The target was a YozE SAM-like domain-containing protein from Sphingomonadaceae.

Target sequence: MQTEDQYVETRPAFGAWLLKQRDRGDWVEGIADAARADRTFPRDGDTEAVRKRLREMGADGDAFAALEDAELDWMSY

Starting minibinder sequence: SLRRRGRRIKRYVEAGDFAAARAEILPLKDDPSAETIRVIKDATREMRSAGPDSPQKAFLLLVIREILKPLLLARLAAQ

A model of the two together, with the target as the first chain:
Amino acid sequence: MQTEDQYVETRPAFGAWLLKQRDRGDWVEGIADAARADRTFPRDGDTEAVRKRLREMGADGDAFAALEDAELDWMSY
Amino acid sequence: SLRRRGRRIKRYVEAGDFAAARAEILPLKDDPSAETIRVIKDATREMRSAGPDSPQKAFLLLVIREILKPLLLARLAAQ
């Protein structure tokens, strides 16, 4: 079993990062809550994998906009 | 100053004057600095809590897609 020790040098996969978003008070929190409730959410997925999963779940335009905002936060780290 | 521009943007957004807010943001599109990105994010922070179908969220989407994302991509490309 491989142990992750990357908090110092690498950005987590986008899916994993999104699942950890809590108590934000904004629309990213909503899609993070939905992702945590989704048993098939691609937790190690990149931005495209997460976008594809939201599409499969029938997410609306506000959810995709929130996803774009979340991508900016993840990228600007 | 950049901070003063950020405060004007926030005031225009709060007043619902999105044309004026956009006019203040557009010149920043040529400056992909961390400070510029932070100023725009800060000026639009409260819009992320607005209800669905609000004019604030419509404007936020425009800012994200046309300004913030291009700025961030340009900044990353310069590194």

All structures and outcomes here came from computed predictions of the interface, not from measurements of binding.

## Design 1: position 46

Proline was put in place of Glu46, a binder loop residue with no steady target contact. The design ranked about level with the reference, meaning the best design so far, here the starting sequence. Proline made no steady contact either, which probably explained the tie, although binder Arg65 stopped packing against target Glu68. The mutation was not kept.

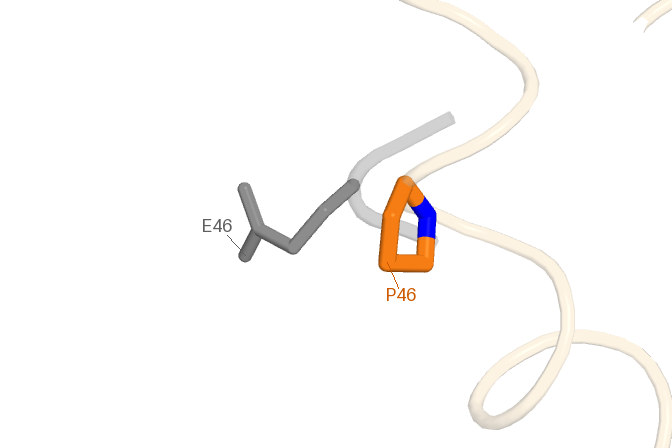
Proline (orange) in place of Glu46 (gray), with no target residue (blue in other close-ups) near enough to draw. Only one of the repeated predictions is pictured each time, with dashes for its possible hydrogen bonds; the text goes by what most predictions agree on, which may be fewer bonds.

## Design 2: position 41

Binder Lys41, on helix 3, formed a salt bridge with target Asp73. With glutamine in its place, predicted affinity decreased, and lysine stayed. No reliable bound arrangement emerged, plausibly because a neutral amide could not replace the charge pairing.

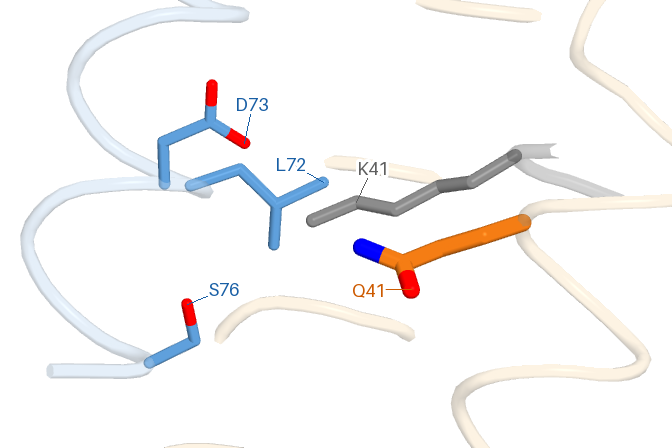
Glutamine in place of Lys41, with target Leu72, Asp73 and Ser76.

## Design 3: position 64

Arginine went in place of Ile64, which lay on binder helix 4 against target Glu68, Asp69 and Leu72. Computed binding went down, so the reference stood. The binder could not be placed with confidence. Despite the nearby acids, this site seemed to need isoleucine's nonpolar shape more than a positive charge.

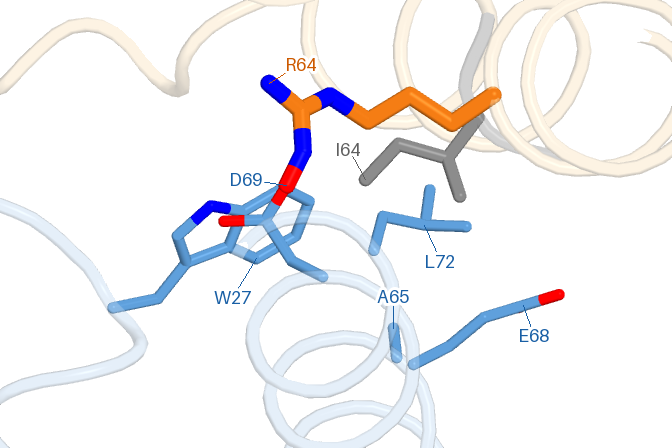
Arginine in place of Ile64, with target Glu68, Asp69 and Leu72.

## Design 4: position 69

This design carried leucine in place of Lys69, a helix 4 residue resting on target Leu72. It ranked worse and was dropped. Its binding geometry was uncertain, leaving the cause open, but a nonpolar neighbor evidently did not guarantee a gain from a more hydrophobic side chain.

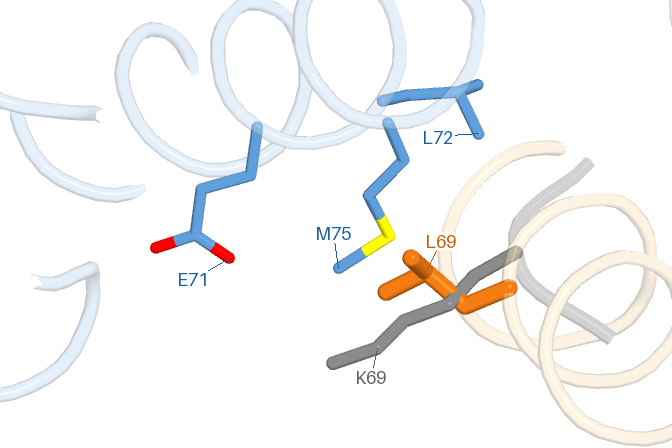
Leucine in place of Lys69, with target Glu71, Leu72 and Met75.

## Design 5: position 72

The binder's own Leu72, on helix 4, touched target Leu72 and Met75. Valine in its place increased predicted affinity, and this design became the reference. Valine kept only the Met75 contact, while packing was also lost between binder Arg65 and target Glu68, and between binder Leu68 and target Leu72. These losses did not explain the gain.

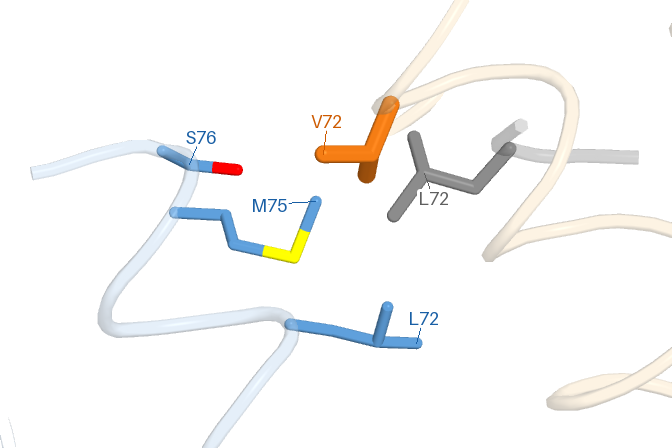
Valine in place of binder Leu72, with target Leu72, Met75 and Ser76.

## Design 6: position 68

Phenylalanine was tried in place of Leu68, a helix 4 residue that now only grazed target Leu72. The design ranked worse, and leucine remained. The prediction gave no dependable complex; the rigid aromatic ring may have been too bulky for the space.

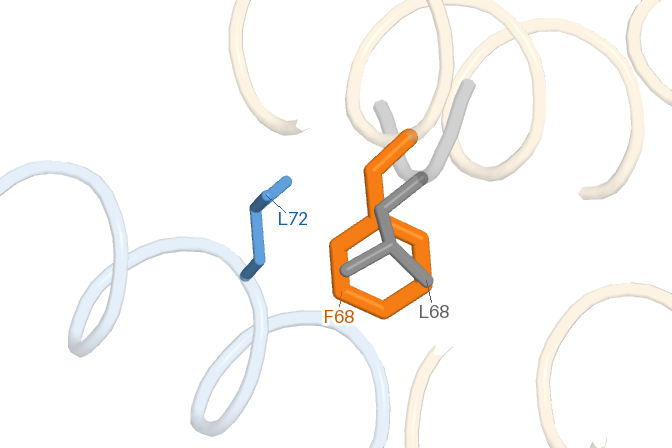
Phenylalanine in place of Leu68, with target Leu72.

## Design 7: position 14

On binder helix 1, arginine went in place of Glu14, which had no lasting contact with the target. Computed binding held about steady, and the reference was retained. Binder Leu68 regained its packing against target Leu72, but the arginine found no partner, suggesting that charge mattered little this far from the interface.

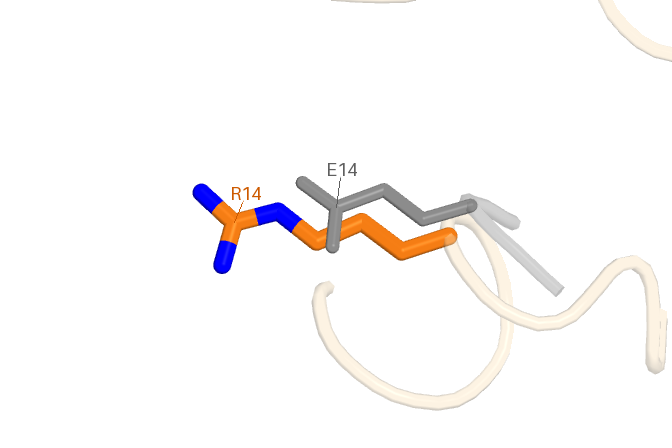
Arginine in place of Glu14, with no target residue close enough to show.

## Design 8: position 41

Tyrosine was put in place of Lys41, the binder's salt-bridge partner for target Asp73. Predicted affinity decreased, and the mutation was discarded. As with glutamine, the bound arrangement was unresolved. Two very different neutral residues had now fared alike, pointing to the missing positive charge.

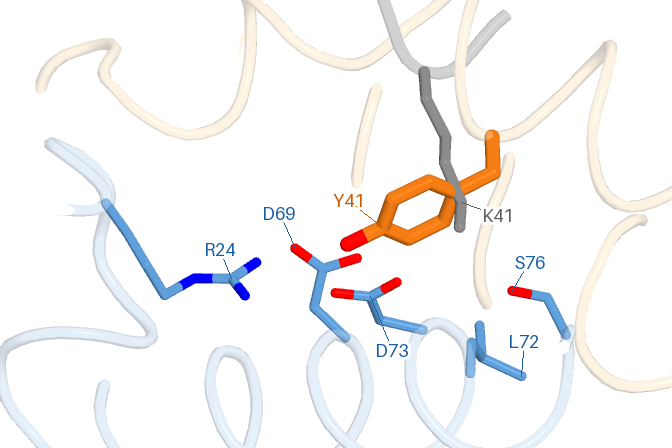
Tyrosine in place of Lys41, with target Arg24, Asp69 and Asp73.

## Design 9: position 64

In the reference, binder Ile64 sat against target Asp69 and Leu72. With valine in its place, computed binding went down, so isoleucine stayed. No trustworthy contacts could be read from the model. Valine has the same branching but one carbon fewer, so the site probably needed isoleucine's full reach.

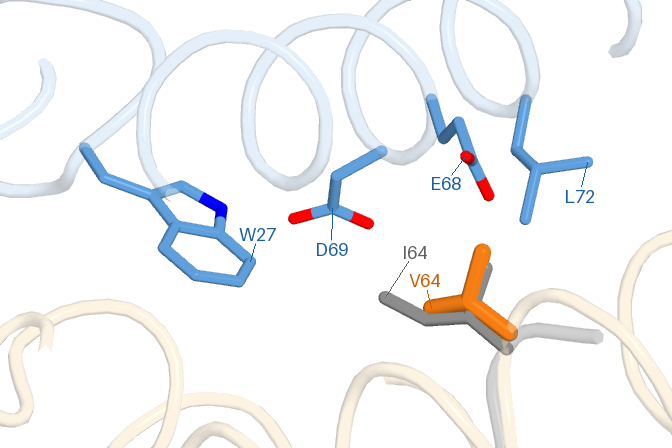
Valine in place of Ile64, with target Trp27, Glu68, Asp69 and Leu72.

## Design 10: position 8

Alanine went in place of Arg8, a residue of binder helix 1 without a steady target partner. The ranking hardly moved, and the reference stood. Alanine also stayed clear of the target, so shortening this side chain presumably cost the interface nothing.

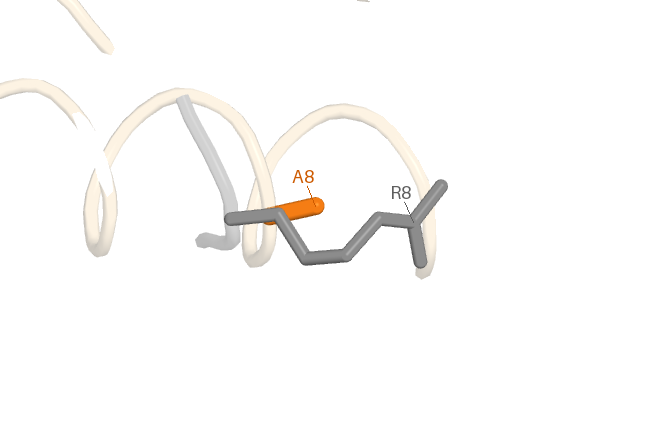
Alanine in place of Arg8, with no target residue near enough to draw.

## Design 11: position 41

This design had arginine in place of Lys41, which paired with target Asp73. Predicted affinity was essentially unchanged, and lysine was kept. Arginine bridged to both Asp69 and Asp73 of the target. Taken with the glutamine and tyrosine results, this suggested that positive charge was the requirement and that an extra bridge added little.

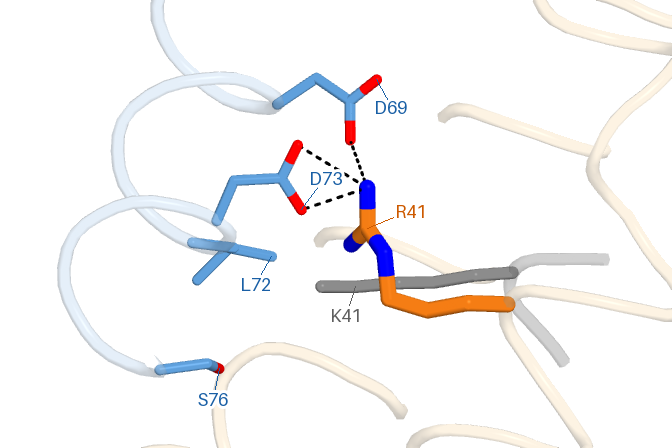
Arginine in place of Lys41, with target Asp69 and Asp73.

## Design 12: position 60

Arginine was put in place of Leu60, which leaned from binder helix 4 onto target Trp27. Computed binding went up, giving a new reference with both Val72 and Arg60.

Arg60 formed a salt bridge with target Asp69, while binder Arg48 gave up its own bridge to that acid and its packing against target Trp27. Binder Arg45 now met target Asp26, and binder Leu68 and Val72 settled against target Leu72. The gain may have come from supplying Asp69 with a partner from the helix, letting the neighboring loop rearrange.

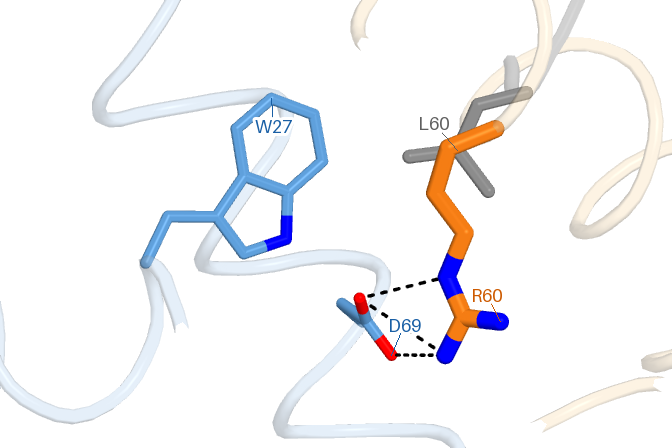
Arginine in place of Leu60, with target Trp27 and Asp69.

## Design 13: position 57

Binder Lys57, on helix 4, lay against target Trp27 and formed a salt bridge with target Asp62. With valine in its place, the design ranked far worse and was set aside. Valine still touched Trp27, but the bridge was gone. Lysine apparently did two jobs, packing with its hydrocarbon stem and pairing with its charged tip.

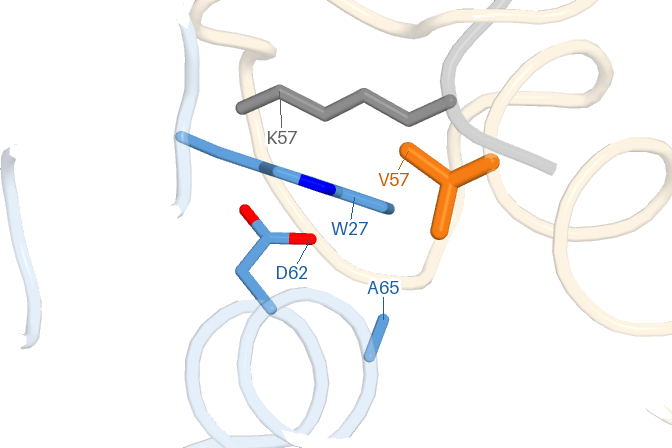
Valine in place of Lys57, with target Trp27, Asp62 and Ala65.

## Design 14: position 46

Proline was again put in place of Glu46, which in the current reference touched target Trp27. Predicted affinity increased, and the mutation joined the reference.

Pro46 packed against Trp27, and their backbones shared a hydrogen bond. Binder Asp53 also gained a backbone hydrogen bond with target Asp62, though this brought like charges close. Proline restricts backbone motion and may have steadied a loop that now lay against the target. The same mutation had been neutral in design 1, before Val72 and Arg60, so its value depended on the surrounding sequence.

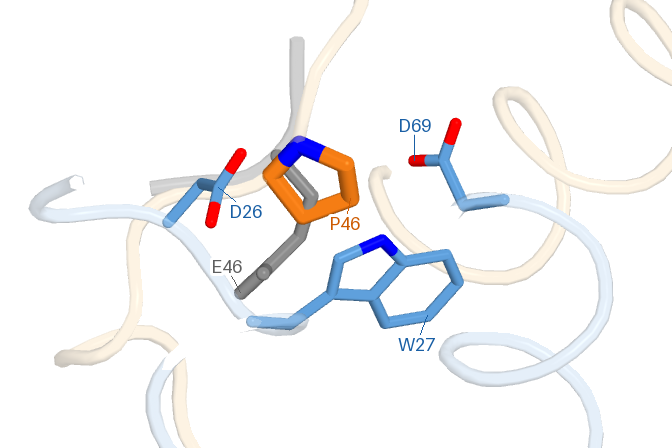
Proline in place of Glu46, with target Asp26, Trp27 and Asp69.

## Design 15: position 45

Methionine went in place of Arg45, a binder loop residue that packed against target Asp26, bridged to Asp26 and Asp73, and sat near the like charge of target Arg24. Computed binding stayed about the same, and arginine was retained. Methionine lay against target Asp26 and Asp69. New packing and relief from repulsion may have offset the lost bridges.

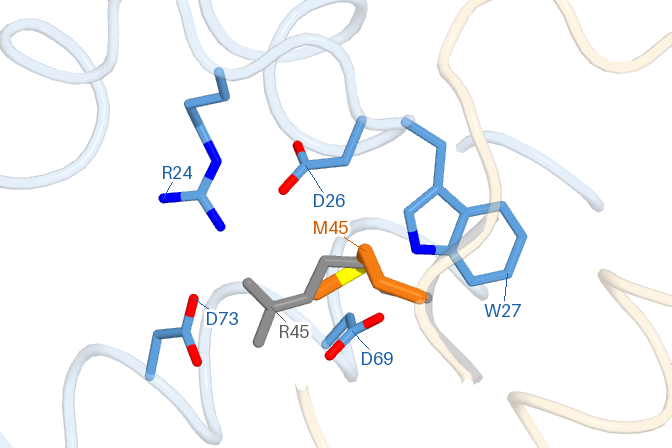
Methionine in place of Arg45, with target Arg24, Asp26, Asp69 and Asp73.

## Design 16: position 68

Valine was tried in place of Leu68, which rested against target Leu72. Predicted affinity decreased sharply, and the reference stood. Valine kept that contact, but binder Leu73 lost its packing against target Met75. Shorter and less suited to a helix, valine may have shifted this end of helix 4. Since phenylalanine had also ranked worse, leucine's size and shape appeared to matter.

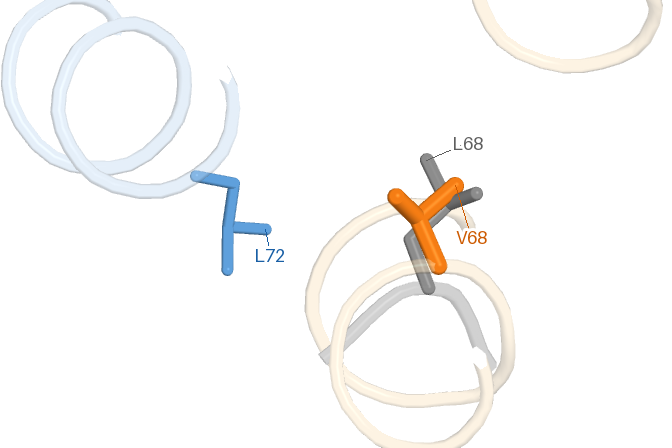
Valine in place of Leu68, with target Leu72.

## What the predictions favored

Design 14 was the best overall, carrying Pro46, Arg60 and Val72. It ranked far better than the start, and its interface was predicted with confidence.

Final sequence: SLRRRGRRIKRYVEAGDFAAARAEILPLKDDPSAETIRVIKDATRPMRSAGPDSPQKAFRLLVIREILKPLVLARLAAQ

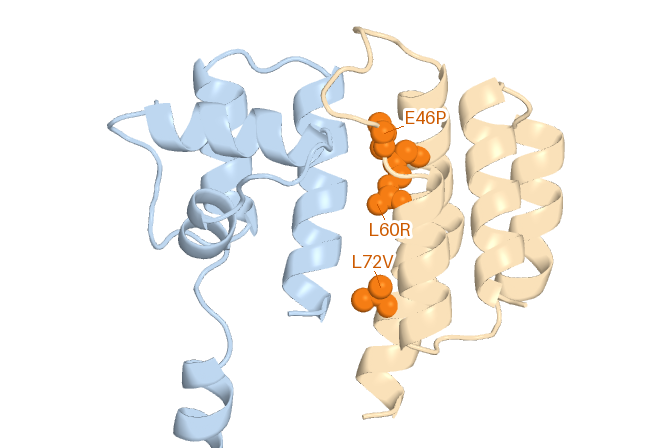
The final complex, with the target pale blue, the binder pale orange and the side chains that differed from the start as orange spheres.

The predictions favored positive binder side chains facing the target's acids: lysine or arginine at 41 for Asp73, lysine at 57 for Asp62, and arginine at 60 for Asp69. With Arg60 and Val72 present, they also favored proline at 46 against target Trp27. Binder positions 8, 14 and 45 tolerated the mutations tried.

Around target Leu72 and Met75, the predictions favored closely fitted aliphatic side chains on binder helix 4, namely Ile64, Leu68 and Val72, alongside Lys69. The binder changes to avoid were removing the charge at 41 or 57, putting arginine or valine at 64, making 68 larger or smaller, and putting leucine at 69.